# Mutating a minibinder against a bacterial DUF5615 domain

A methionine on one helix of the target, a bacterial DUF5615 domain-containing protein, lies within reach of two helices of our starting design, an 88-residue minibinder. Nearby, the binder's first strand pairs with a strand of the target. All structures and effects described here are model predictions, with no experimental test behind them.

Target sequence: MSPDMAGFLIDANLLYRFALWQGPEYRHVFDLDDTWPDSEIWEYAKAEGLTLVTKDADFSARAMVSEPPPRVIHLRIGNLRIRDFHSLLQQIWPQVLVLNTTHRLLTVYPDRIEGVRF

Starting design: QNPIKVIVYLDPKKAIKKIMERLVDIIKEKAKKVNSPEEVKKIKKDVRKIVKEGKKGESYEERKKFVKKLIELIEKVKRIADEEEEEQ

The predicted pose of the binder on its target:
Amino acid sequence: MSPDMAGFLIDANLLYRFALWQGPEYRHVFDLDDTWPDSEIWEYAKAEGLTLVTKDADFSARAMVSEPPPRVIHLRIGNLRIRDFHSLLQQIWPQVLVLNTTHRLLTVYPDRIEGVRF
Amino acid sequence: QNPIKVIVYLDPKKAIKKIMERLVDIIKEKAKKVNSPEEVKKIKKDVRKIVKEGKKGESYEERKKFVKKLIELIEKVKRIADEEEEEQ
């Protein structure tokens, strides 16, 4: 079936049991190997054609110096309470998914999304 | 709650410049966790050299070169900090 079905790799430092990321298009680094350094997370996402979701600025830098895949969604939401984090992500995620189809890097702030096109 | 109403599209040259600045800040933060004064001095020297050369870069391709160097330096700083922790 289509390789695009697997879609996303969720970085280890992001919430593991978050309902938003329970679909078949999501893989979580915790399920793969929670001891991976950033370089192995990157290479896995590259090899599998996945979009990487992360809080780590190192990955957004890698997105700017490498050809996709992976595309990167960099969450810079700050220190929100867990409830506010969930609410914000659930509200914006459909918009993030649309933007991800045309951008190599998205950076998500509490009040805006910044995008870098392919 | 209102959805995010502001979307800012960055051209690649501006985005990579912001990322370079952010990487420099990350290196400085991680260097605070390095105990060896000799290693901290080397890290600061490397940062200054990369920043000085990066300020001369005007093209997207030139700036990508310096981002790669900063990524490599972050990895080096992490290794130094890990090695110091293991020696303790």

That methionine is the target's M64, and together with A61 and V65 it forms a hydrophobic patch under binder helices 1 and 3. Each mutant is made from, and compared with, the best design so far, called the parent sequence. A mutation is carried forward only when its mutant becomes the new parent.

## Q1->H

Q1->H is predicted to be harmless. In the binder's opening loop, glutamine and histidine alike only graze the target's Q91, so there is little to gain or lose. The parent sequence stays the same.

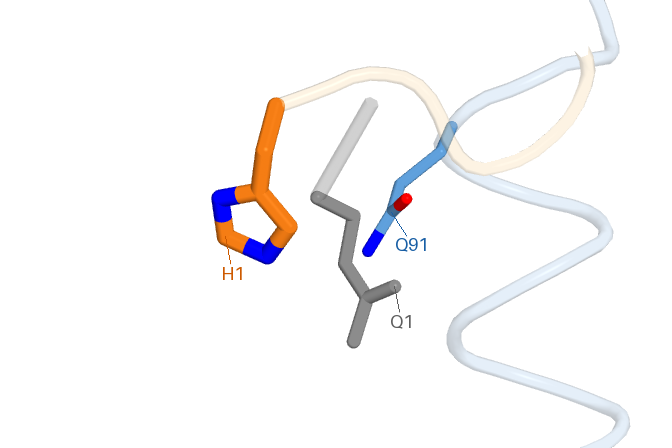
Q1->H beside the target's Q91, with the old binder overlaid on the new pose, the old side chain gray, the new one orange and target residues blue. Throughout, dashed lines are the polar contacts of just the one model drawn; the description keeps to bonds found in a majority of the models.

## E75->M

E75->M is expected to hurt. On binder helix 3, E75 forms a salt bridge with the target's R62. Methionine has no charge to offer the arginine, which may be why this mutant cannot be placed on the target with confidence.

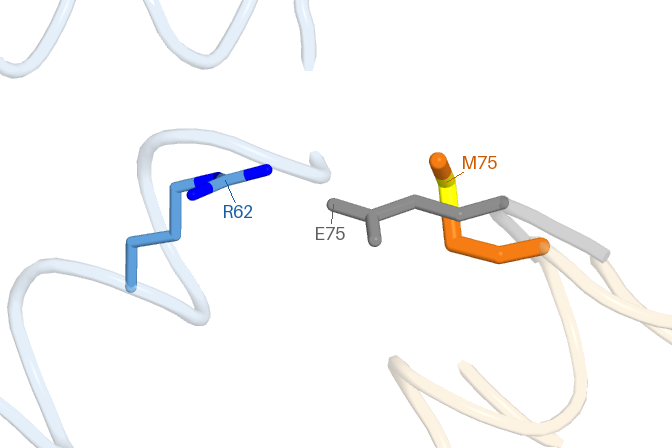
E75->M with the target's R62.

## L10->M

With L10->M, predicted binding is about unchanged. Either residue, on the binder's strand, rests against the target's E114 and makes a backbone hydrogen bond with its G115. Such strand pairing can survive a swap between similar side chains. L10 stays.

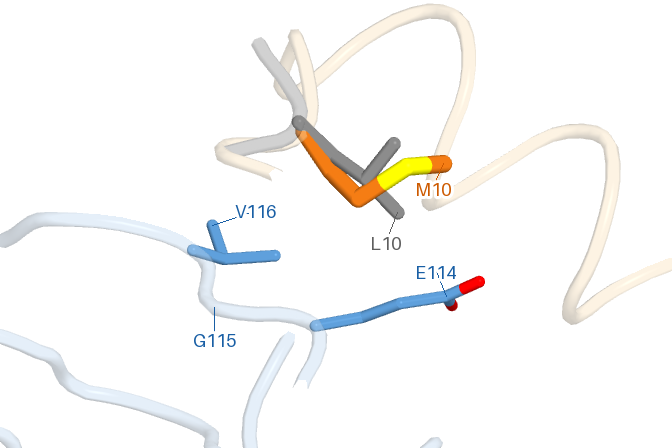
L10->M with the target's E114, G115 and V116.

## D11->S

The D11->S mutant is expected to be a stronger binder. Neither residue, in the loop after the binder's strand, keeps steady contact with the target, so the contacts do not explain the gain. This mutant becomes the parent sequence.

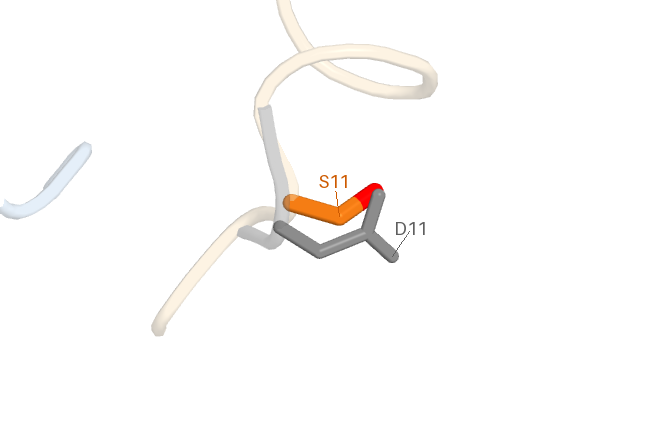
D11->S, with no target residue close enough to be drawn.

## I19->A

I19->A is predicted to be harmful. From binder helix 1, isoleucine covers the target's S60, A61 and M64, whereas alanine reaches only M64. The binder's Y60 also stops packing against M64. A lone methyl group probably leaves this patch underfilled.

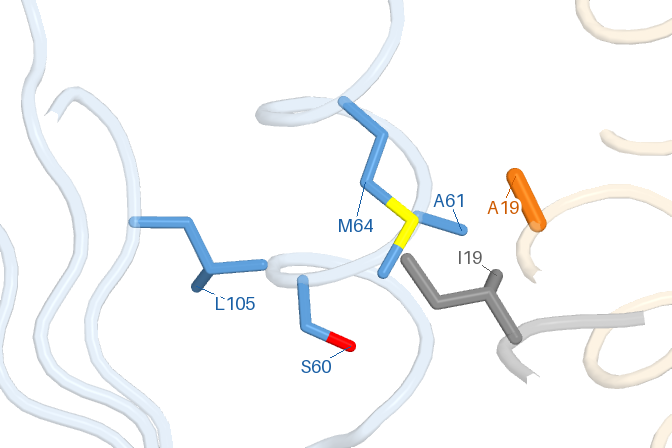
I19->A with the target's S60, A61, M64 and L105.

## I71->Q

I71->Q gives what is expected to be a weaker binder. On binder helix 3, isoleucine lies against the target's A61 and R62, but glutamine only brushes them, and the binder's E75 loses its salt bridge to R62. Arginine has a hydrocarbon stem, and a nonpolar neighbor may help hold it in position for pairing.

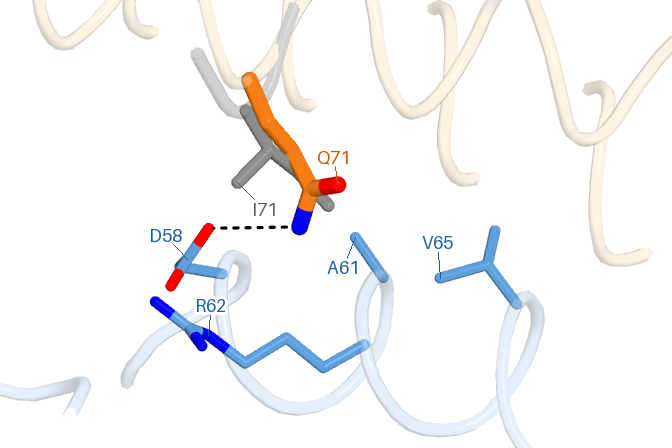
I71->Q with the target's D58, A61, R62 and V65.

## P12->E

P12->E is predicted to make little difference. At the start of binder helix 1, proline hardly reaches the target's M64. Glutamate packs against it and forms a salt bridge with the target's R104, which also gains a hydrogen bond from the binder's Y60. The cost of stripping water from charged groups may cancel these gains. P12 is retained.

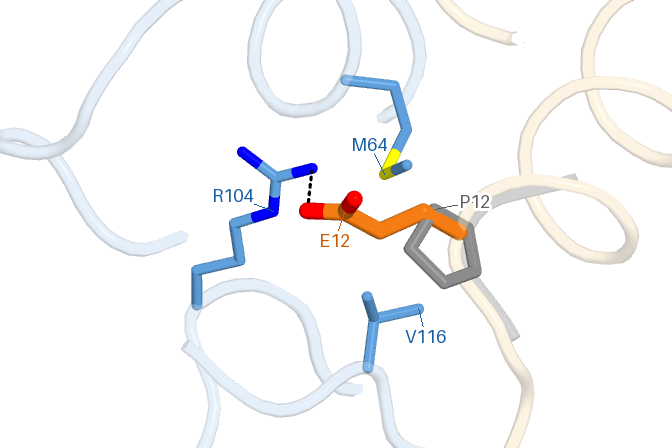
P12->E with the target's M64, R104 and V116.

## A15->W

A15->W is expected to hurt badly. The small alanine on binder helix 1 sits directly against the target's M64, and with tryptophan no reliable pose emerges. The likely reason is that the large double ring has no room here.

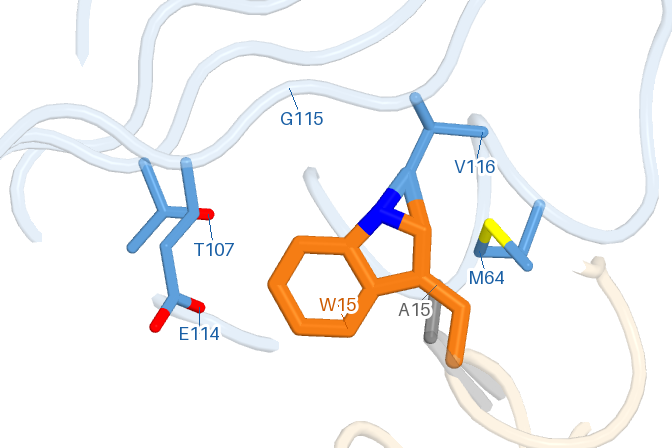
A15->W with the target's M64, T107, E114, G115 and V116.

## P12->Y + I19->V

The P12->Y + I19->V mutant is expected to be a much stronger binder. Where proline had almost no contact, tyrosine packs against the target's M64, R104 and V116, and hydrogen-bonds to R104 and the backbone of R117. Valine keeps the target's A61 and M64 covered but lets go of S60, and the binder's Y60 loses its packing on M64.

Tyrosine's broad ring and polar tip suit this mixed surface, but neither mutation is tried alone, so the credit belongs to the pair. Both enter the parent sequence.

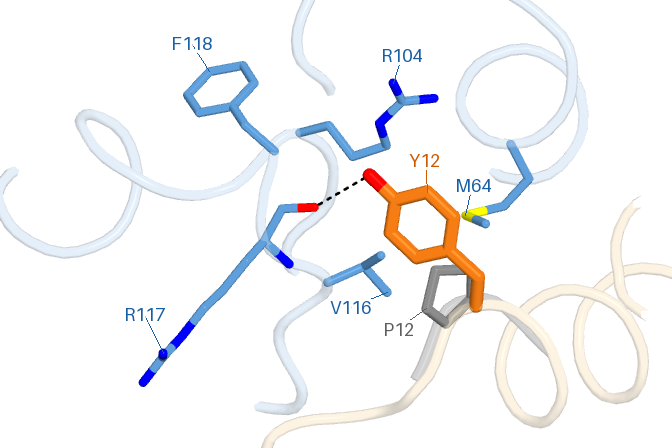
P12->Y with the target's M64, R104, V116, R117 and F118.

## R22->K

R22->K is predicted to be very harmful. In the parent, this arginine on binder helix 1 hydrogen-bonds to the target's Y109 and forms a salt bridge with its E114. Lysine loses both, while still touching the target's A57 and sitting near the like charge of its R76. Charge alone seems insufficient: arginine's longer reach and forked tip can serve two partners at once.

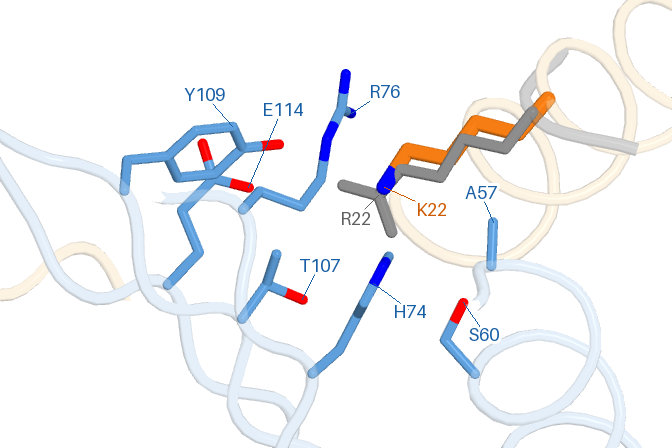
R22->K with the target's A57, R76, Y109 and E114 among its neighbors.

## L10->M + Y60->F

Together, L10->M + Y60->F are expected to hurt severely. Methionine preserves the strand contacts. On binder helix 3, phenylalanine lacks the hydroxyl that bonds Y60 to the backbone of the target's M64, and it has no steady contact. The binder's I26 also slips off the target's A57. Since L10->M was neutral in an earlier parent, the missing hydroxyl is the likelier cause.

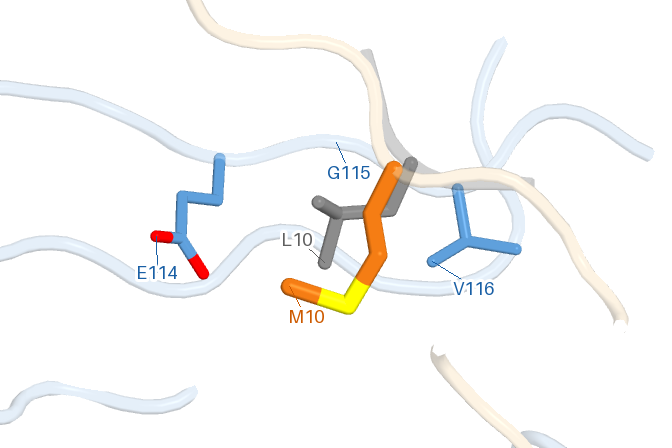
L10->M with the target's E114, G115 and V116.

## Y9->F + E75->N

Y9->F + E75->N is expected to yield a weaker binder. On the binder's strand, phenylalanine keeps tyrosine's contact with the target's H103 but loses R117. Asparagine, short and neutral, gives up the salt bridge with the target's R62. That loss echoes E75->M, although this pair cannot separate the two effects.

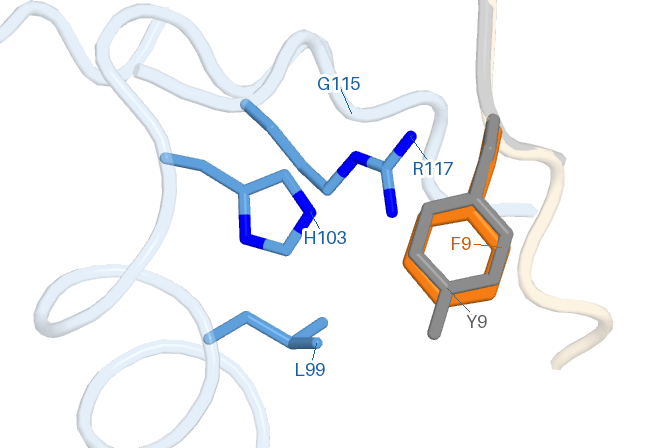
Y9->F with the target's L99, H103, G115 and R117.

## V19->L + K78->R

V19->L + K78->R is predicted to be highly harmful. In the parent, valine packs against the target's A61 and M64, while lysine on binder helix 3 forms salt bridges with the target's D38 and D58. The mutant has no dependable pose. Either change in shape could be responsible, even though both preserve the general chemistry.

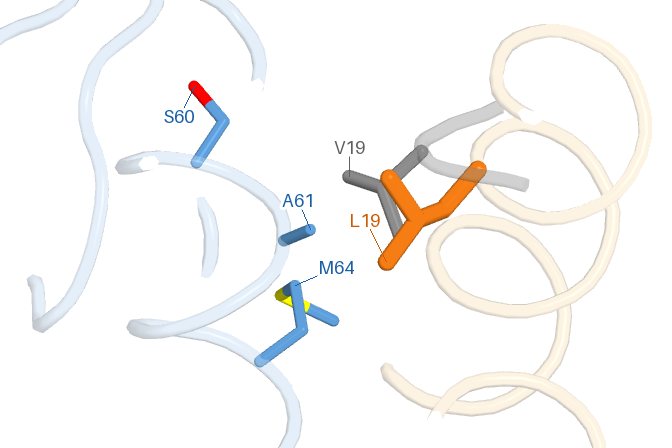
V19->L with the target's S60, A61 and M64.

## V19->Q

V19->Q is predicted to be harmless. Glutamine keeps valine's packing against the target's A61 and M64, and adds hydrogen bonds to its S60 and the backbone of A61. The position thus appears to accept a polar group that finds partners, provided the side chain still covers the patch. With no clear gain, V19 remains.

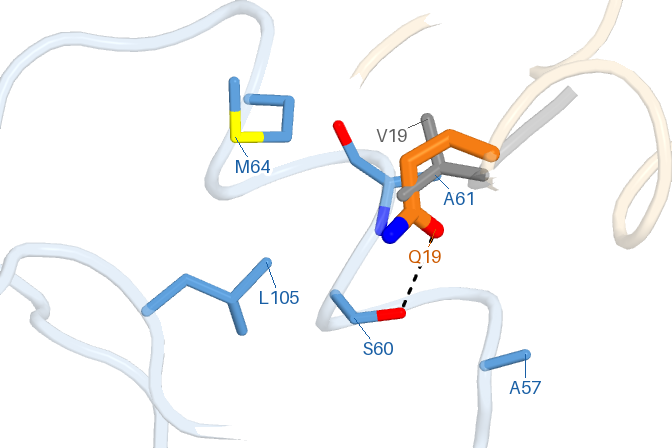
V19->Q with the target's A57, S60, A61, M64 and L105.

## Y9->P

Y9->P is expected to leave binding much as it is. Proline gives up tyrosine's packing against the target's H103 and R117 and only skims its G115. Packing appears elsewhere, including binder V8 against target R112, and may compensate. The ring looks dispensable, which points toward E75->N as the costly half of the earlier pair. The parent keeps Y9.

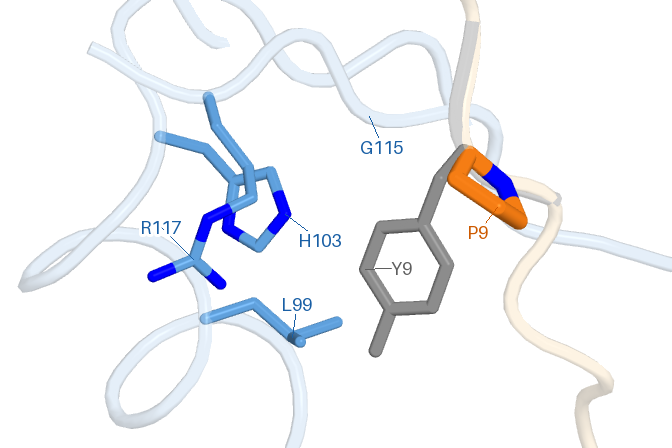
Y9->P with the target's L99, H103, G115 and R117.

## Y60->H

The Y60->H mutant is expected to be a weaker binder. The shorter histidine loses the hydrogen bond to the backbone of the target's M64 and finds no lasting contact. The binder's Y12 takes up a bond to that backbone but abandons the target's R104 and V116. As with phenylalanine, the result suggests that a ring alone cannot replace Y60.

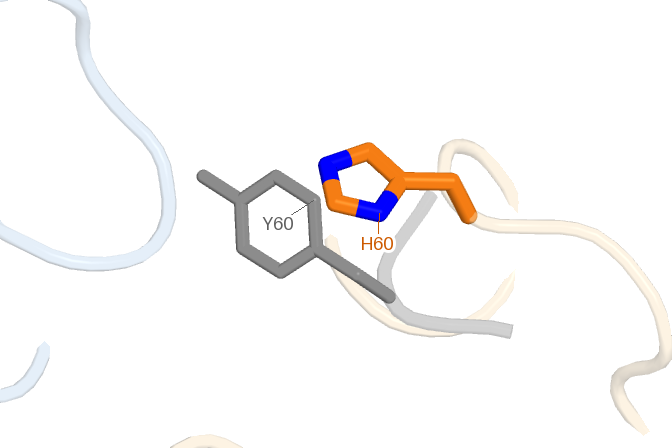
Y60->H, with the old binder overlaid on the new pose and no target residue near enough to be drawn.

## K64->Y + K78->R

K64->Y + K78->R is expected to hurt greatly. Both lysines are on binder helix 3, where K64 lies against the target's V65 and K78 pairs with its D38 and D58. The mutant's placement is uncertain. K78->R has now appeared in two heavily penalized pairs, which makes it a suspect, but it is never tested alone.

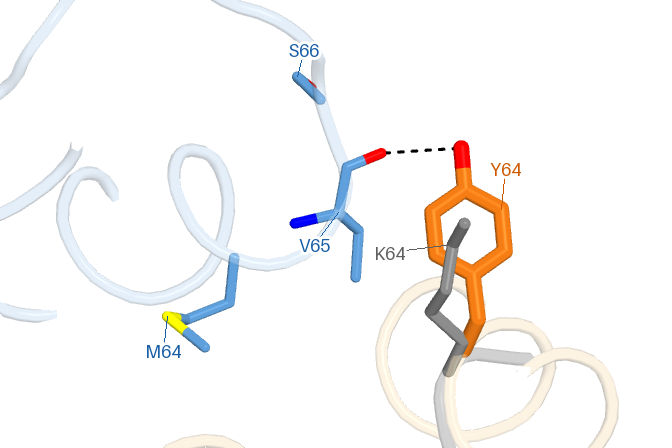
K64->Y with the target's M64, V65 and S66.

## K18->G + R22->L

For K18->G + R22->L, the prediction is a far weaker binder, and no confident arrangement is found. The pair removes both salt bridges from binder helix 1 to the target's E114, along with the hydrogen bond to its Y109. Glycine may also destabilize the helix. The outcome agrees with R22->K, but leaves the separate worth of K18 unknown.

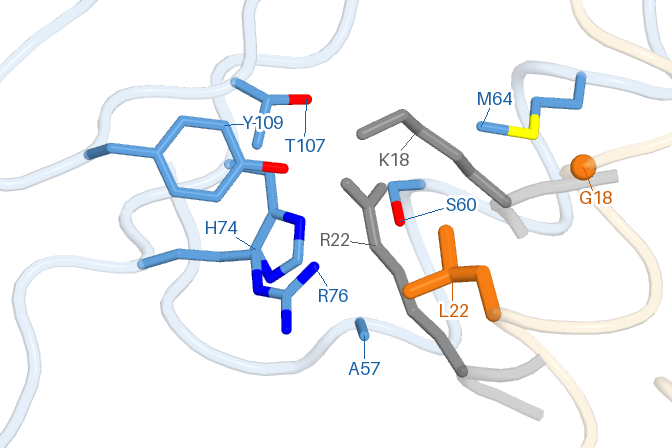
K18->G + R22->L with nearby target residues including A57, M64, R76 and Y109.

## I26->M

I26->M is predicted to be helpful. On binder helix 1, isoleucine packs against the target's A57 and D58, and the longer, more flexible methionine reaches D56 as well. The binder's R22 shifts its packing from the target's A57 to R76. The extra reach plausibly improves the fit, and this mutant becomes the parent sequence.

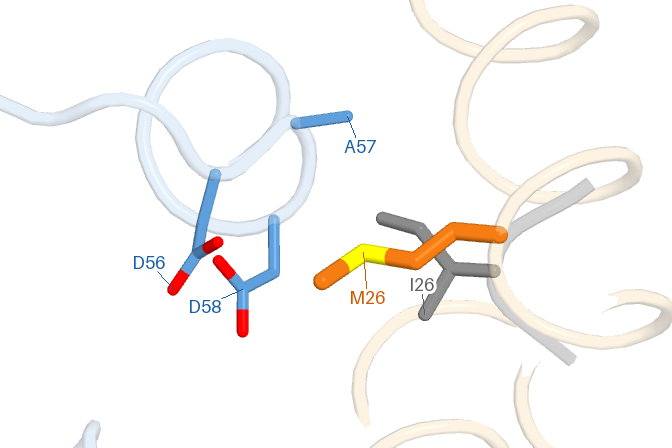
I26->M with the target's D56, A57 and D58.

## The final design

The best design overall carries D11->S + P12->Y + I19->V + I26->M. It is expected to be a much stronger binder than the starting design, and its interface is modelled with confidence.

Final sequence: QNPIKVIVYLSYKKAIKKVMERLVDMIKEKAKKVNSPEEVKKIKKDVRKIVKEGKKGESYEERKKFVKKLIELIEKVKRIADEEEEEQ

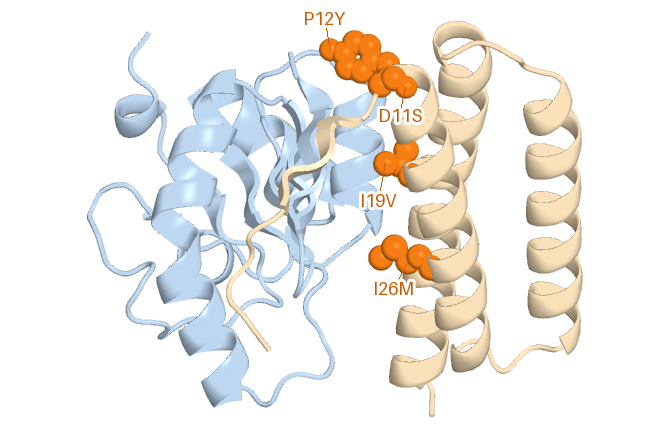
The final complex, with the target pale blue, the binder pale orange and the side chains that differ from the start shown as orange spheres.

## What this target wants from a binder

The predictions favor a binder strand that pairs, through the backbones of positions 6, 8 and 10, with the target's I113 and G115. Side chains here have some freedom, as methionine at 10 and proline at 9 are each tolerated.

Around the target's A61 and M64, the favored binder has a small residue at 15, nonpolar isoleucine at 71, and enough bulk at 19 to cover the patch, whether valine, isoleucine or glutamine. Tyrosine at 12, introduced alongside valine at 19, extends the interface to the target's R104 and V116, while tyrosine at 60 supplies a hydroxyl to the backbone of the target's M64. Methionine is preferred to isoleucine at 26, and serine to aspartate at 11, the latter for reasons the contacts do not show.

Among charged positions, the models favor the binder's R22 for the target's Y109 and E114, and the binder's E75 for the target's R62. The binder's K18 and K78 also form salt bridges and are prudent to keep, although they are changed only in pairs.

The predictions argue against crowding position 15, shrinking 19 to alanine, putting glutamine at 71, neutralizing 75 or removing the hydroxyl at 60. Even a swap that looks conservative, such as lysine for arginine at 22, can be costly when the side chain's shape is what brings it to its partners.